A tryptophan on one of the target's strands, with a methionine and a tyrosine nearby, gives this site a greasy patch in otherwise polar, charged surroundings. The target is a DUF995 domain-containing protein from Hyphomicrobiales, and the binder is a helical miniprotein of 87 residues. Every structure and binding effect described here is computed, and none is measured.

The target sequence: MKFRLSVTALFFTCVPLSTTLSATLPEGATELSSQEVRSMYEGKSSDWKSVRIFFASDGSAKMVRKDKKAYGEGNWKVSGNKMCLTIETVQVASGKKQKVDDCYTWHKSGEKYFMRWSGDEAKADAYRDNEPSRLSKGDRVSKEFAGLKK

The starting binder: DEEEEEDKLIEKVLKKFKDKLTENELDIARLLMEELKEEIEEDPDLLEKYMNIEALKNYVYDFAYDSLVPPRGALKVVQEFLKALKQ

The two are predicted to dock like this:
């Protein structure tokens, strides 16, 4: 508790962003263009709960699991308002492989962006409205990826 | 120690699914159960809340999205874990 309390208090004050888990697409929302979707990802790294992914400008992608037990590589591509990710993951300890195929569909309304993950249930409130804040410029993945791959 | 017993329970549950799920799914299910265990320690009412399948789905699917794994396998594992915690 003592050391956790200190860390918990700091994280609470440093996370001002919305954590909405699901949202309904607002009336009048429009699809992003392919160029807008590409700009959302190209040259950036995600920082999700369990993985980081780098989306290289040549269409390649690299992924590491934050627990260091898996890594992956593959490709991302944009078609319409959709980004699709194909990654082959590798378990560090066993060498076992798994293919991941996921798509992320984007809409906008004003300055807000809405994204739907292909793994979600097909329901009206399956959109997420804070995903751009979880992408940032730069490669925060390739160094650790190379280390895990060895 | 009750915390050590719960950790042993997590591994016991995972063993039941060892040959049914990928290693990625099992790893993510473990992380999910560990996170949920800590949340229930802070708020014991969450155990009964997550015995409701729709509430549990929302929690698990959000976690799976952040982890690049199919959610249905992890859902089954976590559901088994919560049942075991309740007994």
């Amino acid at each position: 508790m003592k050391f956790r309390l200190s860390v918990t208090a700091l994280f609470f004050t440093c996370v001002p962003l919305s954590t909405t888990l699901s949202a309904t697409l607002p009336e009048g929302a429009t699809e992003l263009s392919s160029q807008e979707v590409r700009s959302m990802y190209e040259g950036k790294s995600s920082d999700w709960k369990s993985v980081r992914i780098f989306f290289a400008s040549d269409g390649s992608a690299k992924m590491v699991r934050k627990d260091k037990k898996a890594y992956g590589e593959g490709n991302w591509k944009v078609s319409g308002n959709k980004m699709c990710l194909t990654i082959e993951t590798v378990q560090v300890a066993s060498g076992k492989k798994q293919k991941v195929d996921d798509c992320y569909t984007w809409h906008k309304s004003g300055e807000k962006y809405f994204m739907r993950w292909s793994g979600d249930e097909a329901k009206a409130d399956a959109y997420r409205d804070n995903e751009p804040s979880r992408l940032s410029k730069g490669d925060r993945v390739s160094k650790e990826f190379a280390g895990l791959k060895k | 120690d009750e915390e050590e017993e719960e950790d042993k329970l997590i591994e016991k549950v995972l063993k039941k699914f060892k040959d049914k799920l990928t290693e990625n799914e099992l790893d993510i299910a473990r992380l999910l159960m560990e996170e949920l265990k800590e949340e229930i320690e802070e708020d014991p009412d969450l155990l009964e809340k997550y015995m409701n399948i729709e509430a549990l789905k929302n929690y698990v699917y959000d976690f799976a999205y952040d982890s690049l794994v199919p959610p249905r396998g992890a859902l089954k594992v976590v559901q088994e874990f919560l049942k075991a915690l309740k007994q």

At the outset, the binder's fourth helix lies across the target's Trp117, Met115 and Trp48, while its second helix meets the target's Arg65, Gln91 and Gln98. A script chooses the swaps, always in the binder, and each variant is compared with the incumbent, the best design so far.

In this model, glutamate in place of both Asp7 and Gln87, phenylalanine in place of Tyr65 and asparagine in place of Leu68 appear to leave the binder far worse at binding. No credible complex forms. Tyr65 had rested against the target's Tyr104, Met115 and Trp117, and Leu68 against its Val51, Ile53 and Val100. Putting a polar amide on that oily surface is a plausible cause, though the swaps cannot be separated.

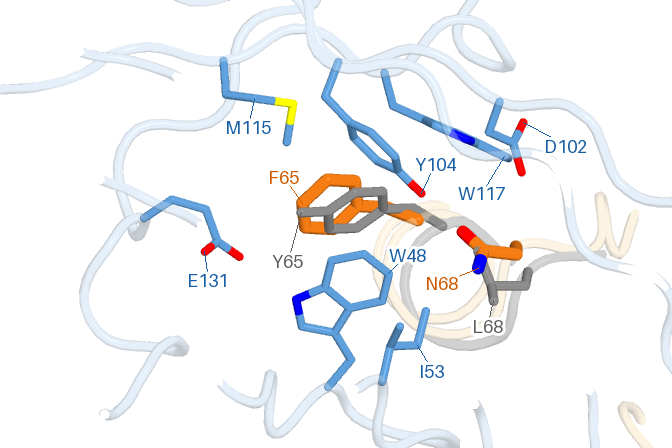
Phenylalanine for Tyr65 and asparagine for Leu68 near target Ile53, Tyr104 and Trp117, with old side chains gray, new ones orange and target residues blue. Each close-up shows one of several predicted models, with close polar atoms joined by dashes; a bond that most other predictions lack is treated as absent in the text.

For arginine in place of Glu23 and glutamate in place of Arg30, the forecast is a large setback. The binder finds no dependable position. Glu23, on the second helix, had formed a salt bridge with target Lys96, so reversing its charge may turn attraction into repulsion. Removing Arg30's positive charge from beside target Lys69 looks sensible, but does not rescue the pair.

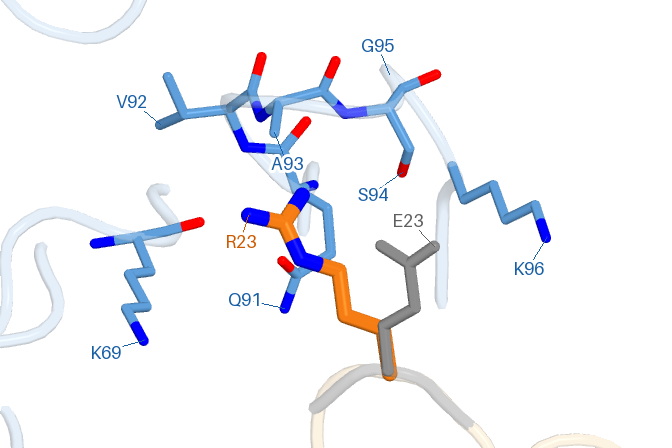
Arginine for Glu23, laid onto the earlier design's pose, near target Gln91, Ser94 and Lys96.

Threonine in place of Ser67 is modeled next, and it appears to impair binding. The serine, on the fourth helix, hydrogen-bonds to target Ser50, which threonine only grazes. Neighboring Asp66 also loses its backbone hydrogen bond to that residue. The extra methyl group probably disturbs a close fit.

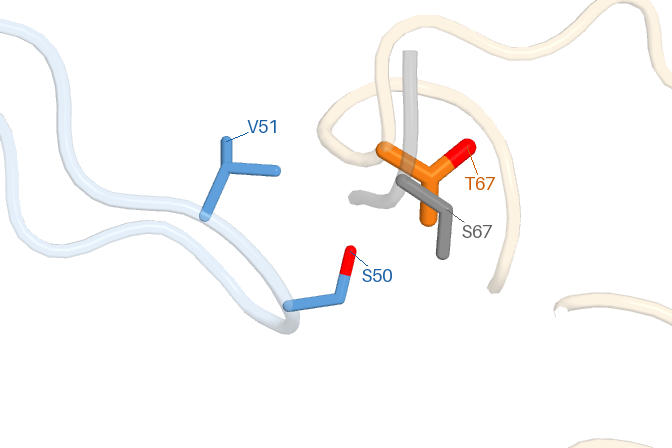
Threonine for Ser67 beside target Ser50 and Val51.

With glutamine in place of Glu35 and tryptophan in place of Tyr65, the computed call is much weaker binding. The model cannot place this variant reliably. Glutamine lacks the charge that paired Glu35 with target Lys49, and tryptophan may be too bulky for the spot beside target Trp117. Either could be responsible.

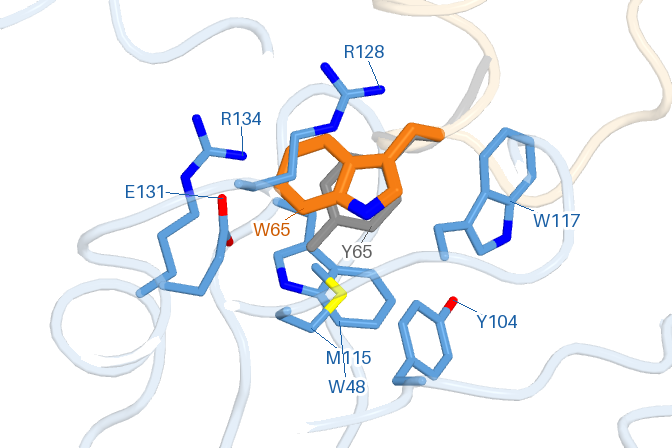
Tryptophan for Tyr65 among target Trp48, Tyr104, Met115 and Trp117.

Tyrosine in place of Asn24, with arginine in place of Asn58, likely makes a tighter binder. Asn24 had hydrogen-bonded to the target's Arg65, Thr89, Gln91 and Gln98. The tyrosine instead lies against that arginine, both glutamines and target Ala70, a reminder that long polar side chains offer carbon surface for a ring to cover. Arg58 gives up a hydrogen bond to target Lys123 and finds no steady partner here, so the ring is the likelier contributor. Both swaps go into the new incumbent.

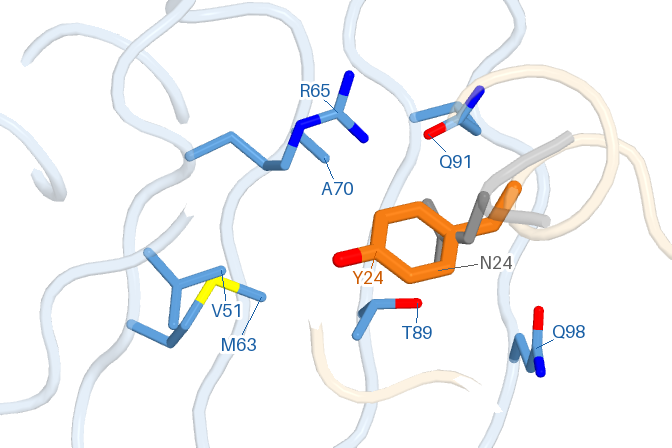
Tyrosine for Asn24 near target Arg65, Ala70, Gln91 and Gln98.

Put glutamine in place of Leu31 and histidine in place of Glu42, and predicted affinity holds. Position 31 only brushes the target's Arg65 and Asp67 with either side chain, and position 42 has no lasting contact. These second-helix positions seem peripheral, and the incumbent stays.

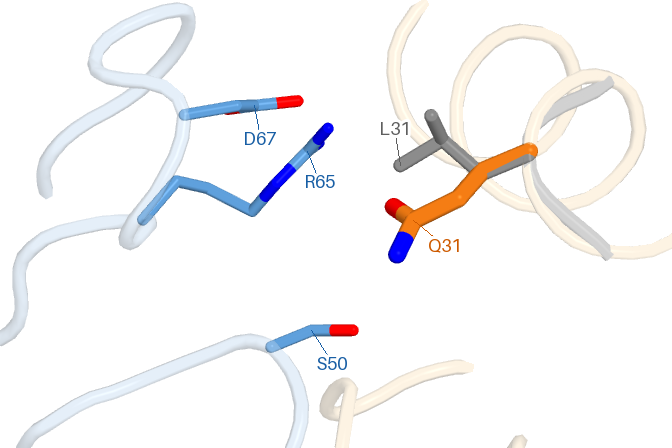
Glutamine for Leu31 near target Ser50, Arg65 and Asp67.

Alanine in place of Glu54 and arginine in place of Tyr61 appear, in the model, to make binding far worse. Tyr61 had leaned on the target loop from Gly119 to Glu121. Arginine makes attractive-looking contacts there, a hydrogen bond to the Gly119 backbone and a salt bridge to Glu121. However, Glu54's salt bridge to target Lys123 disappears, and the binder's Thr22 lets go of target Gln98. New polar contacts may not repay what is lost elsewhere.

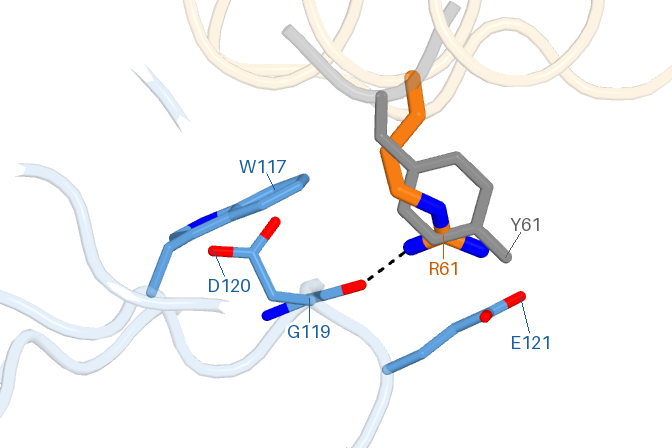
Arginine for Tyr61 beside target Gly119, Asp120 and Glu121.

For lysine in place of both Glu4 and Glu39, phenylalanine in place of Tyr50 and glutamate in place of Asp66, the prediction is an improvement. Only position 66 touches the target steadily. Glutamate keeps the aspartate's packing against target Trp48 and Lys49, its backbone bond to Ser50 and its salt bridge to Arg134, and adds a hydrogen bond to the Lys49 backbone. The longer reach may help, but no variant tests it alone. All four swaps are carried forward.

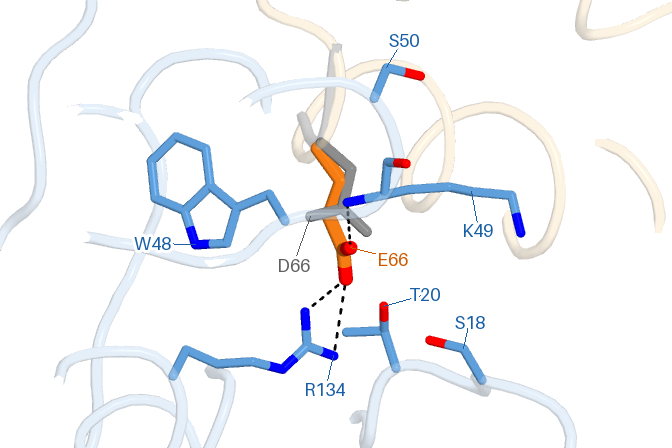
Glutamate for Asp66 near target Trp48, Lys49, Ser50 and Arg134.

Modeling tryptophan in place of Tyr24 appears to leave binding unaffected. The larger ring still covers the target's Arg65, Ala70, Thr89 and Gln98, and trades Gln91 for Met63, which the binder's Leu68 stops touching. This surface seems to accept either aromatic, and the tyrosine stays.

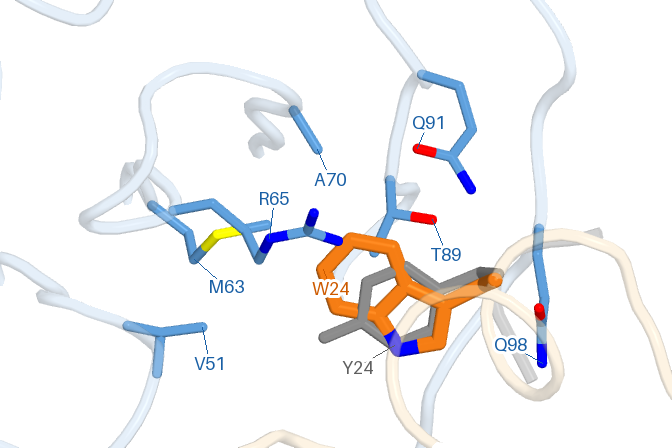
Tryptophan for Tyr24 near target Met63, Arg65, Ala70 and Gln98.

With tryptophan in place of Ala64, binding is predicted to weaken. The alanine, on the fourth helix, hardly reaches target Trp117, whereas the new ring packs against it. Yet the binder's Tyr24 loses target Gln91, and its Glu54 and Lys57 lose contacts with target Lys123 and Glu121. Filling the apparent gap may nudge the rest of the interface out of place.

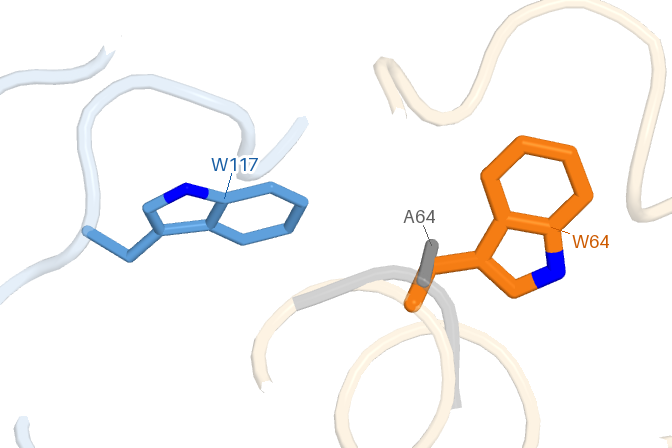
Tryptophan for Ala64 next to target Trp117.

Leucine in place of Glu23, with glutamate in place of Pro71, likely makes a far looser binder. Leucine can form neither the salt bridge to target Lys96 nor the hydrogen bond to target Ser94. Pro71, on the fifth helix, had nestled against target Trp117 and Gly119, where glutamate makes no steady contact. Each swap seems to bring the wrong chemistry, one oily where a charge sat and the other the reverse.

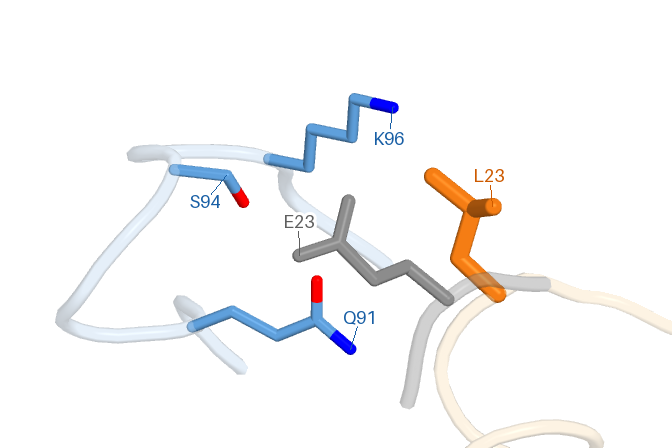
Leucine for Glu23 near target Gln91, Ser94 and Lys96.

Put alanine in place of Thr22, arginine in place of Glu23, histidine in place of Tyr65 and tyrosine in place of Leu68, and predicted affinity falls steeply. No trustworthy complex emerges. Thr22 had hydrogen-bonded to target Gln98, Glu23 had paired with target Lys96, and the other two had covered nonpolar patches. With so much disturbed, no single swap can be blamed.

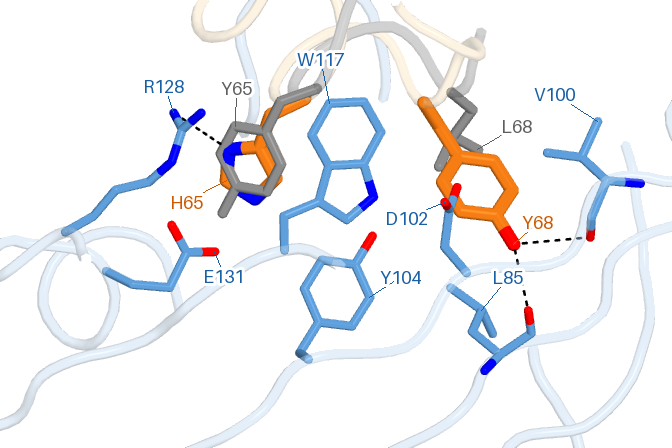
Tyrosine for Leu68 and histidine for Tyr65 near target Leu85, Val100, Tyr104 and Trp117.

In the model, serine in place of Glu25 and isoleucine in place of Tyr61 leave the binder no better or worse at binding. Serine drops Glu25's contact with target Gln98. Isoleucine keeps the tyrosine's contact with target Asp120 and exchanges Glu121 for Trp117. Position 61 may need nonpolar bulk more than a ring, though neither swap is kept.

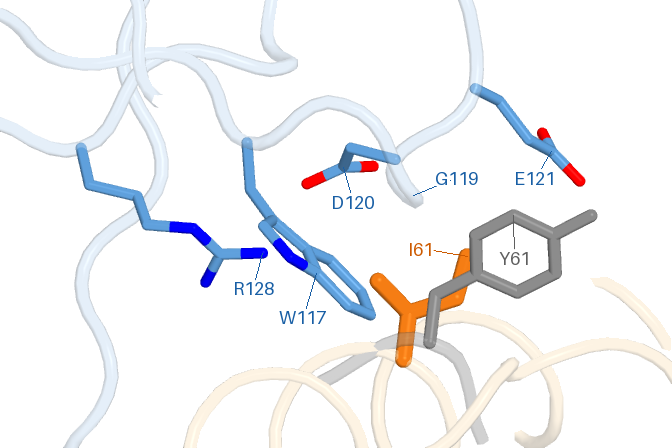
Isoleucine for Tyr61 near target Trp117, Asp120 and Glu121.

For threonine in place of Asp62, phenylalanine in place of Tyr65, asparagine in place of Leu68 and alanine in place of Val77, the computed verdict is a large setback. The model settles on no convincing arrangement. The swaps at 65 and 68 repeat those of the first variant, now with the charge that paired Asp62 with target Arg128 removed too. Suspicion falls on the repeated pair without separating its members.

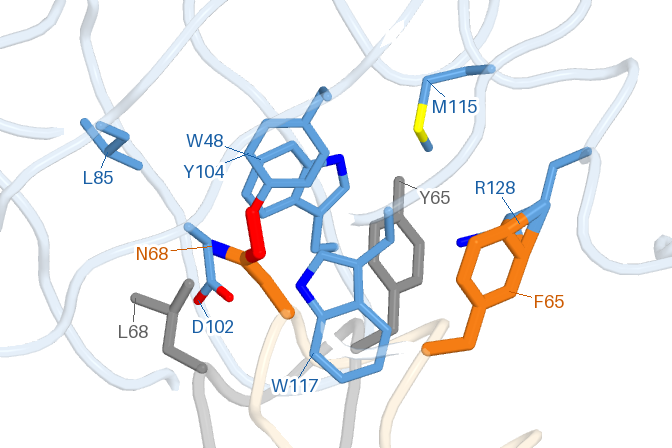
Phenylalanine for Tyr65 and asparagine for Leu68 near target Leu85, Tyr104 and Trp117.

Methionine in place of Tyr65, modeled on its own, appears to enhance binding. It keeps the packing against the target's Met115, Trp117 and Arg128, but gives up Trp48, Tyr104 and the hydrogen bond to Glu131. Meanwhile the binder's Glu66 gains a backbone hydrogen bond with target Lys49. A flexible nonpolar chain may seat more easily than a rigid ring, although the contacts alone do not explain the gain. Tyrosine's hydroxyl is evidently dispensable, and this variant becomes the incumbent.

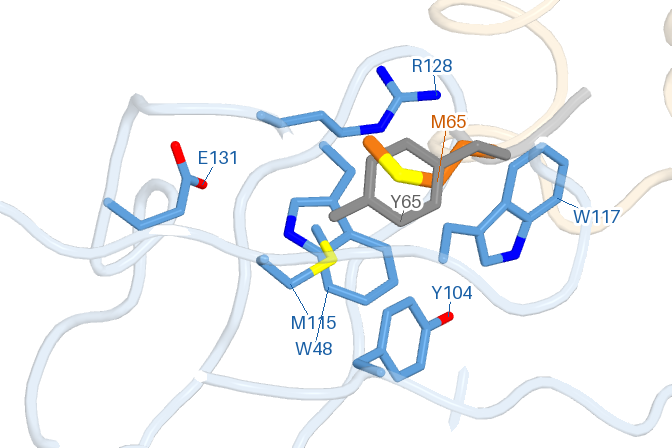
Methionine for Tyr65 near target Met115, Trp117 and Arg128.

With aspartate in place of Glu42 and glutamine in place of Pro71, the computed call is weaker binding. Position 42 again has no steady target contact. Glutamine still touches target Trp117 and even hydrogen-bonds to the backbone of target Gly119, so the contacts offer little explanation. Proline's compact, rigid ring may hold this part of the binder in a useful shape.

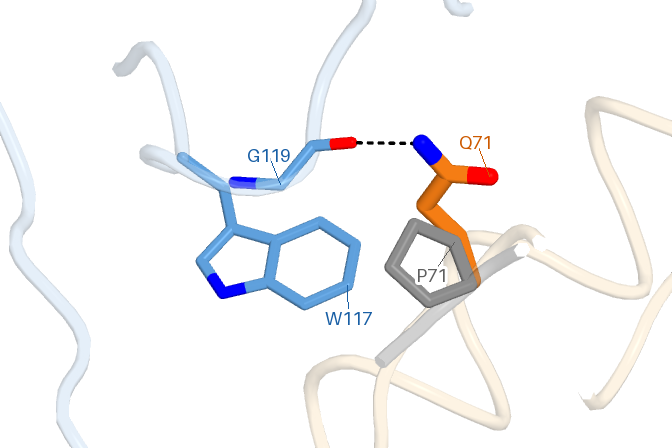
Glutamine for Pro71 beside target Trp117 and Gly119.

Valine in place of Ile28, with arginine in place of Ala64, likely loosens binding a great deal. The binder has no reliable docked position. Ile28 had packed against target Arg65, and valine is shorter. Arginine brings bulk and charge near target Trp117. Given the earlier result with tryptophan, crowding at position 64 is a reasonable guess.

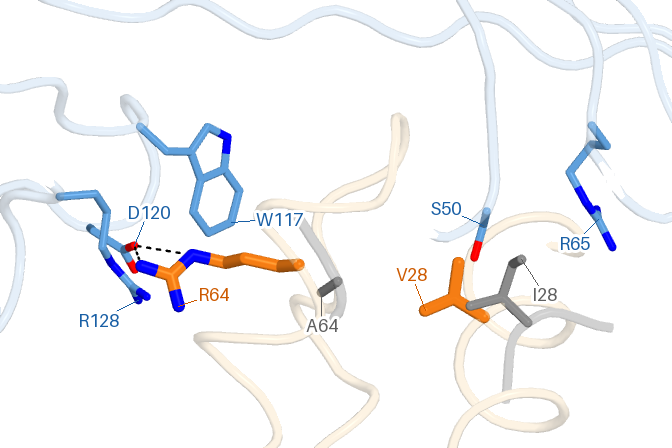
Arginine for Ala64 and valine for Ile28 near target Arg65, Trp117 and Arg128.

Put glutamine in place of the binder's Lys49, and predicted affinity stays level. The lysine, on the third helix, has no regular target partner. Glutamine touches target Leu17, outside the main site, to no apparent benefit, and is not kept.

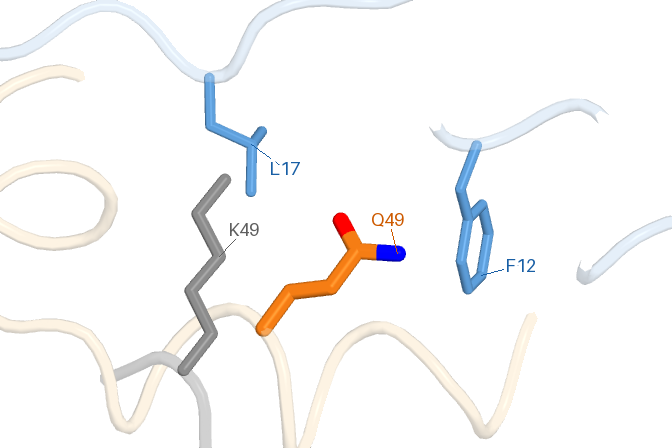
Glutamine for binder Lys49 near target Phe12 and Leu17.

In this model, asparagine in place of Phe63 appears to leave the binder far worse at binding. The phenylalanine, on the fourth helix, lies against target Lys49. Asparagine keeps that contact and adds a hydrogen bond, but the binder shifts on the target. The ring probably helps set how the helix sits, in a way a small amide cannot.

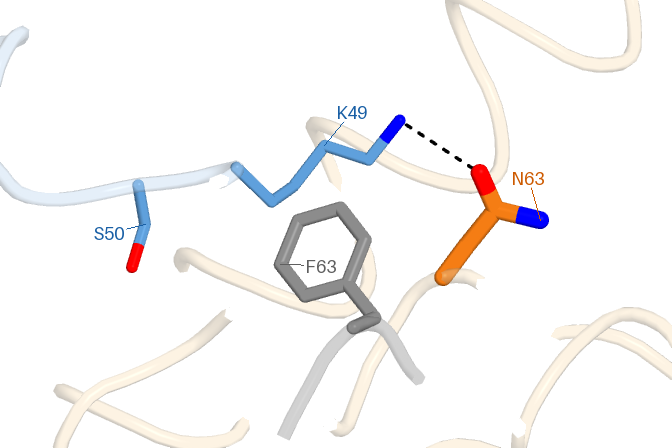
Asparagine for Phe63 beside target Lys49 and Ser50.

The best design overall is the variant that introduced Met65, which also carries Lys4, Tyr24, Lys39, Phe50, Arg58 and Glu66. It is predicted to bind far better than the starting design, with a confidently modeled interface.

The final binder: DEEKEEDKLIEKVLKKFKDKLTEYELDIARLLMEELKEKIEEDPDLLEKFMNIEALKRYVYDFAMESLVPPRGALKVVQEFLKALKQ

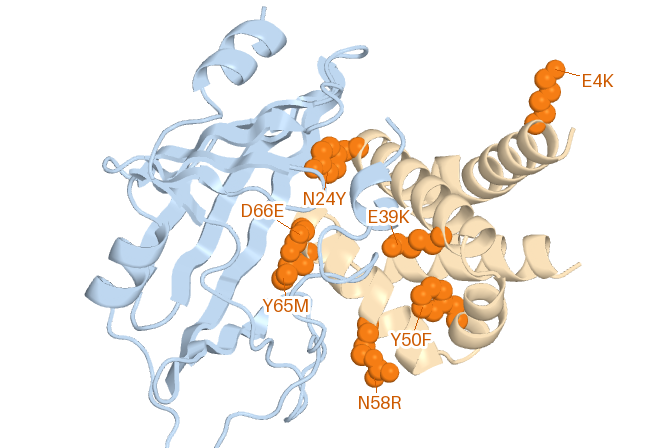
The final complex, with the target pale blue, the binder pale orange and side chains that differ from the start as orange spheres.

The predictions favor a binder that covers the target's nonpolar surfaces without crowding them. Around target Trp117 and Met115, that means flexible methionine at binder position 65, small alanine at 64, proline at 71 and a nonpolar body, tyrosine or isoleucine, at 61. Leu68 suits the target's Val51, Ile53 and Val100, though it is never changed alone. Along the target's Trp48 to Ser50, the predictions favor phenylalanine at 63, glutamate at 66 reaching to target Arg134, and serine at 67.

On the second helix, they favor an aromatic at position 24 over target Arg65 and Ala70. The best design also keeps acids at 23, 27, 35 and 62, facing the target's Lys96, Arg65, Lys49 and Arg128 respectively, although the evidence for these comes from combined swaps or from contacts alone.

The changes to avoid, by these predictions, are bulk at 64, branching at 67 and a small polar residue at 63, and probably also polar replacements at 68 or 71 and loss of the acid at 23. An added hydrogen bond or salt bridge seems to be worth little here if it unsettles the surrounding fit.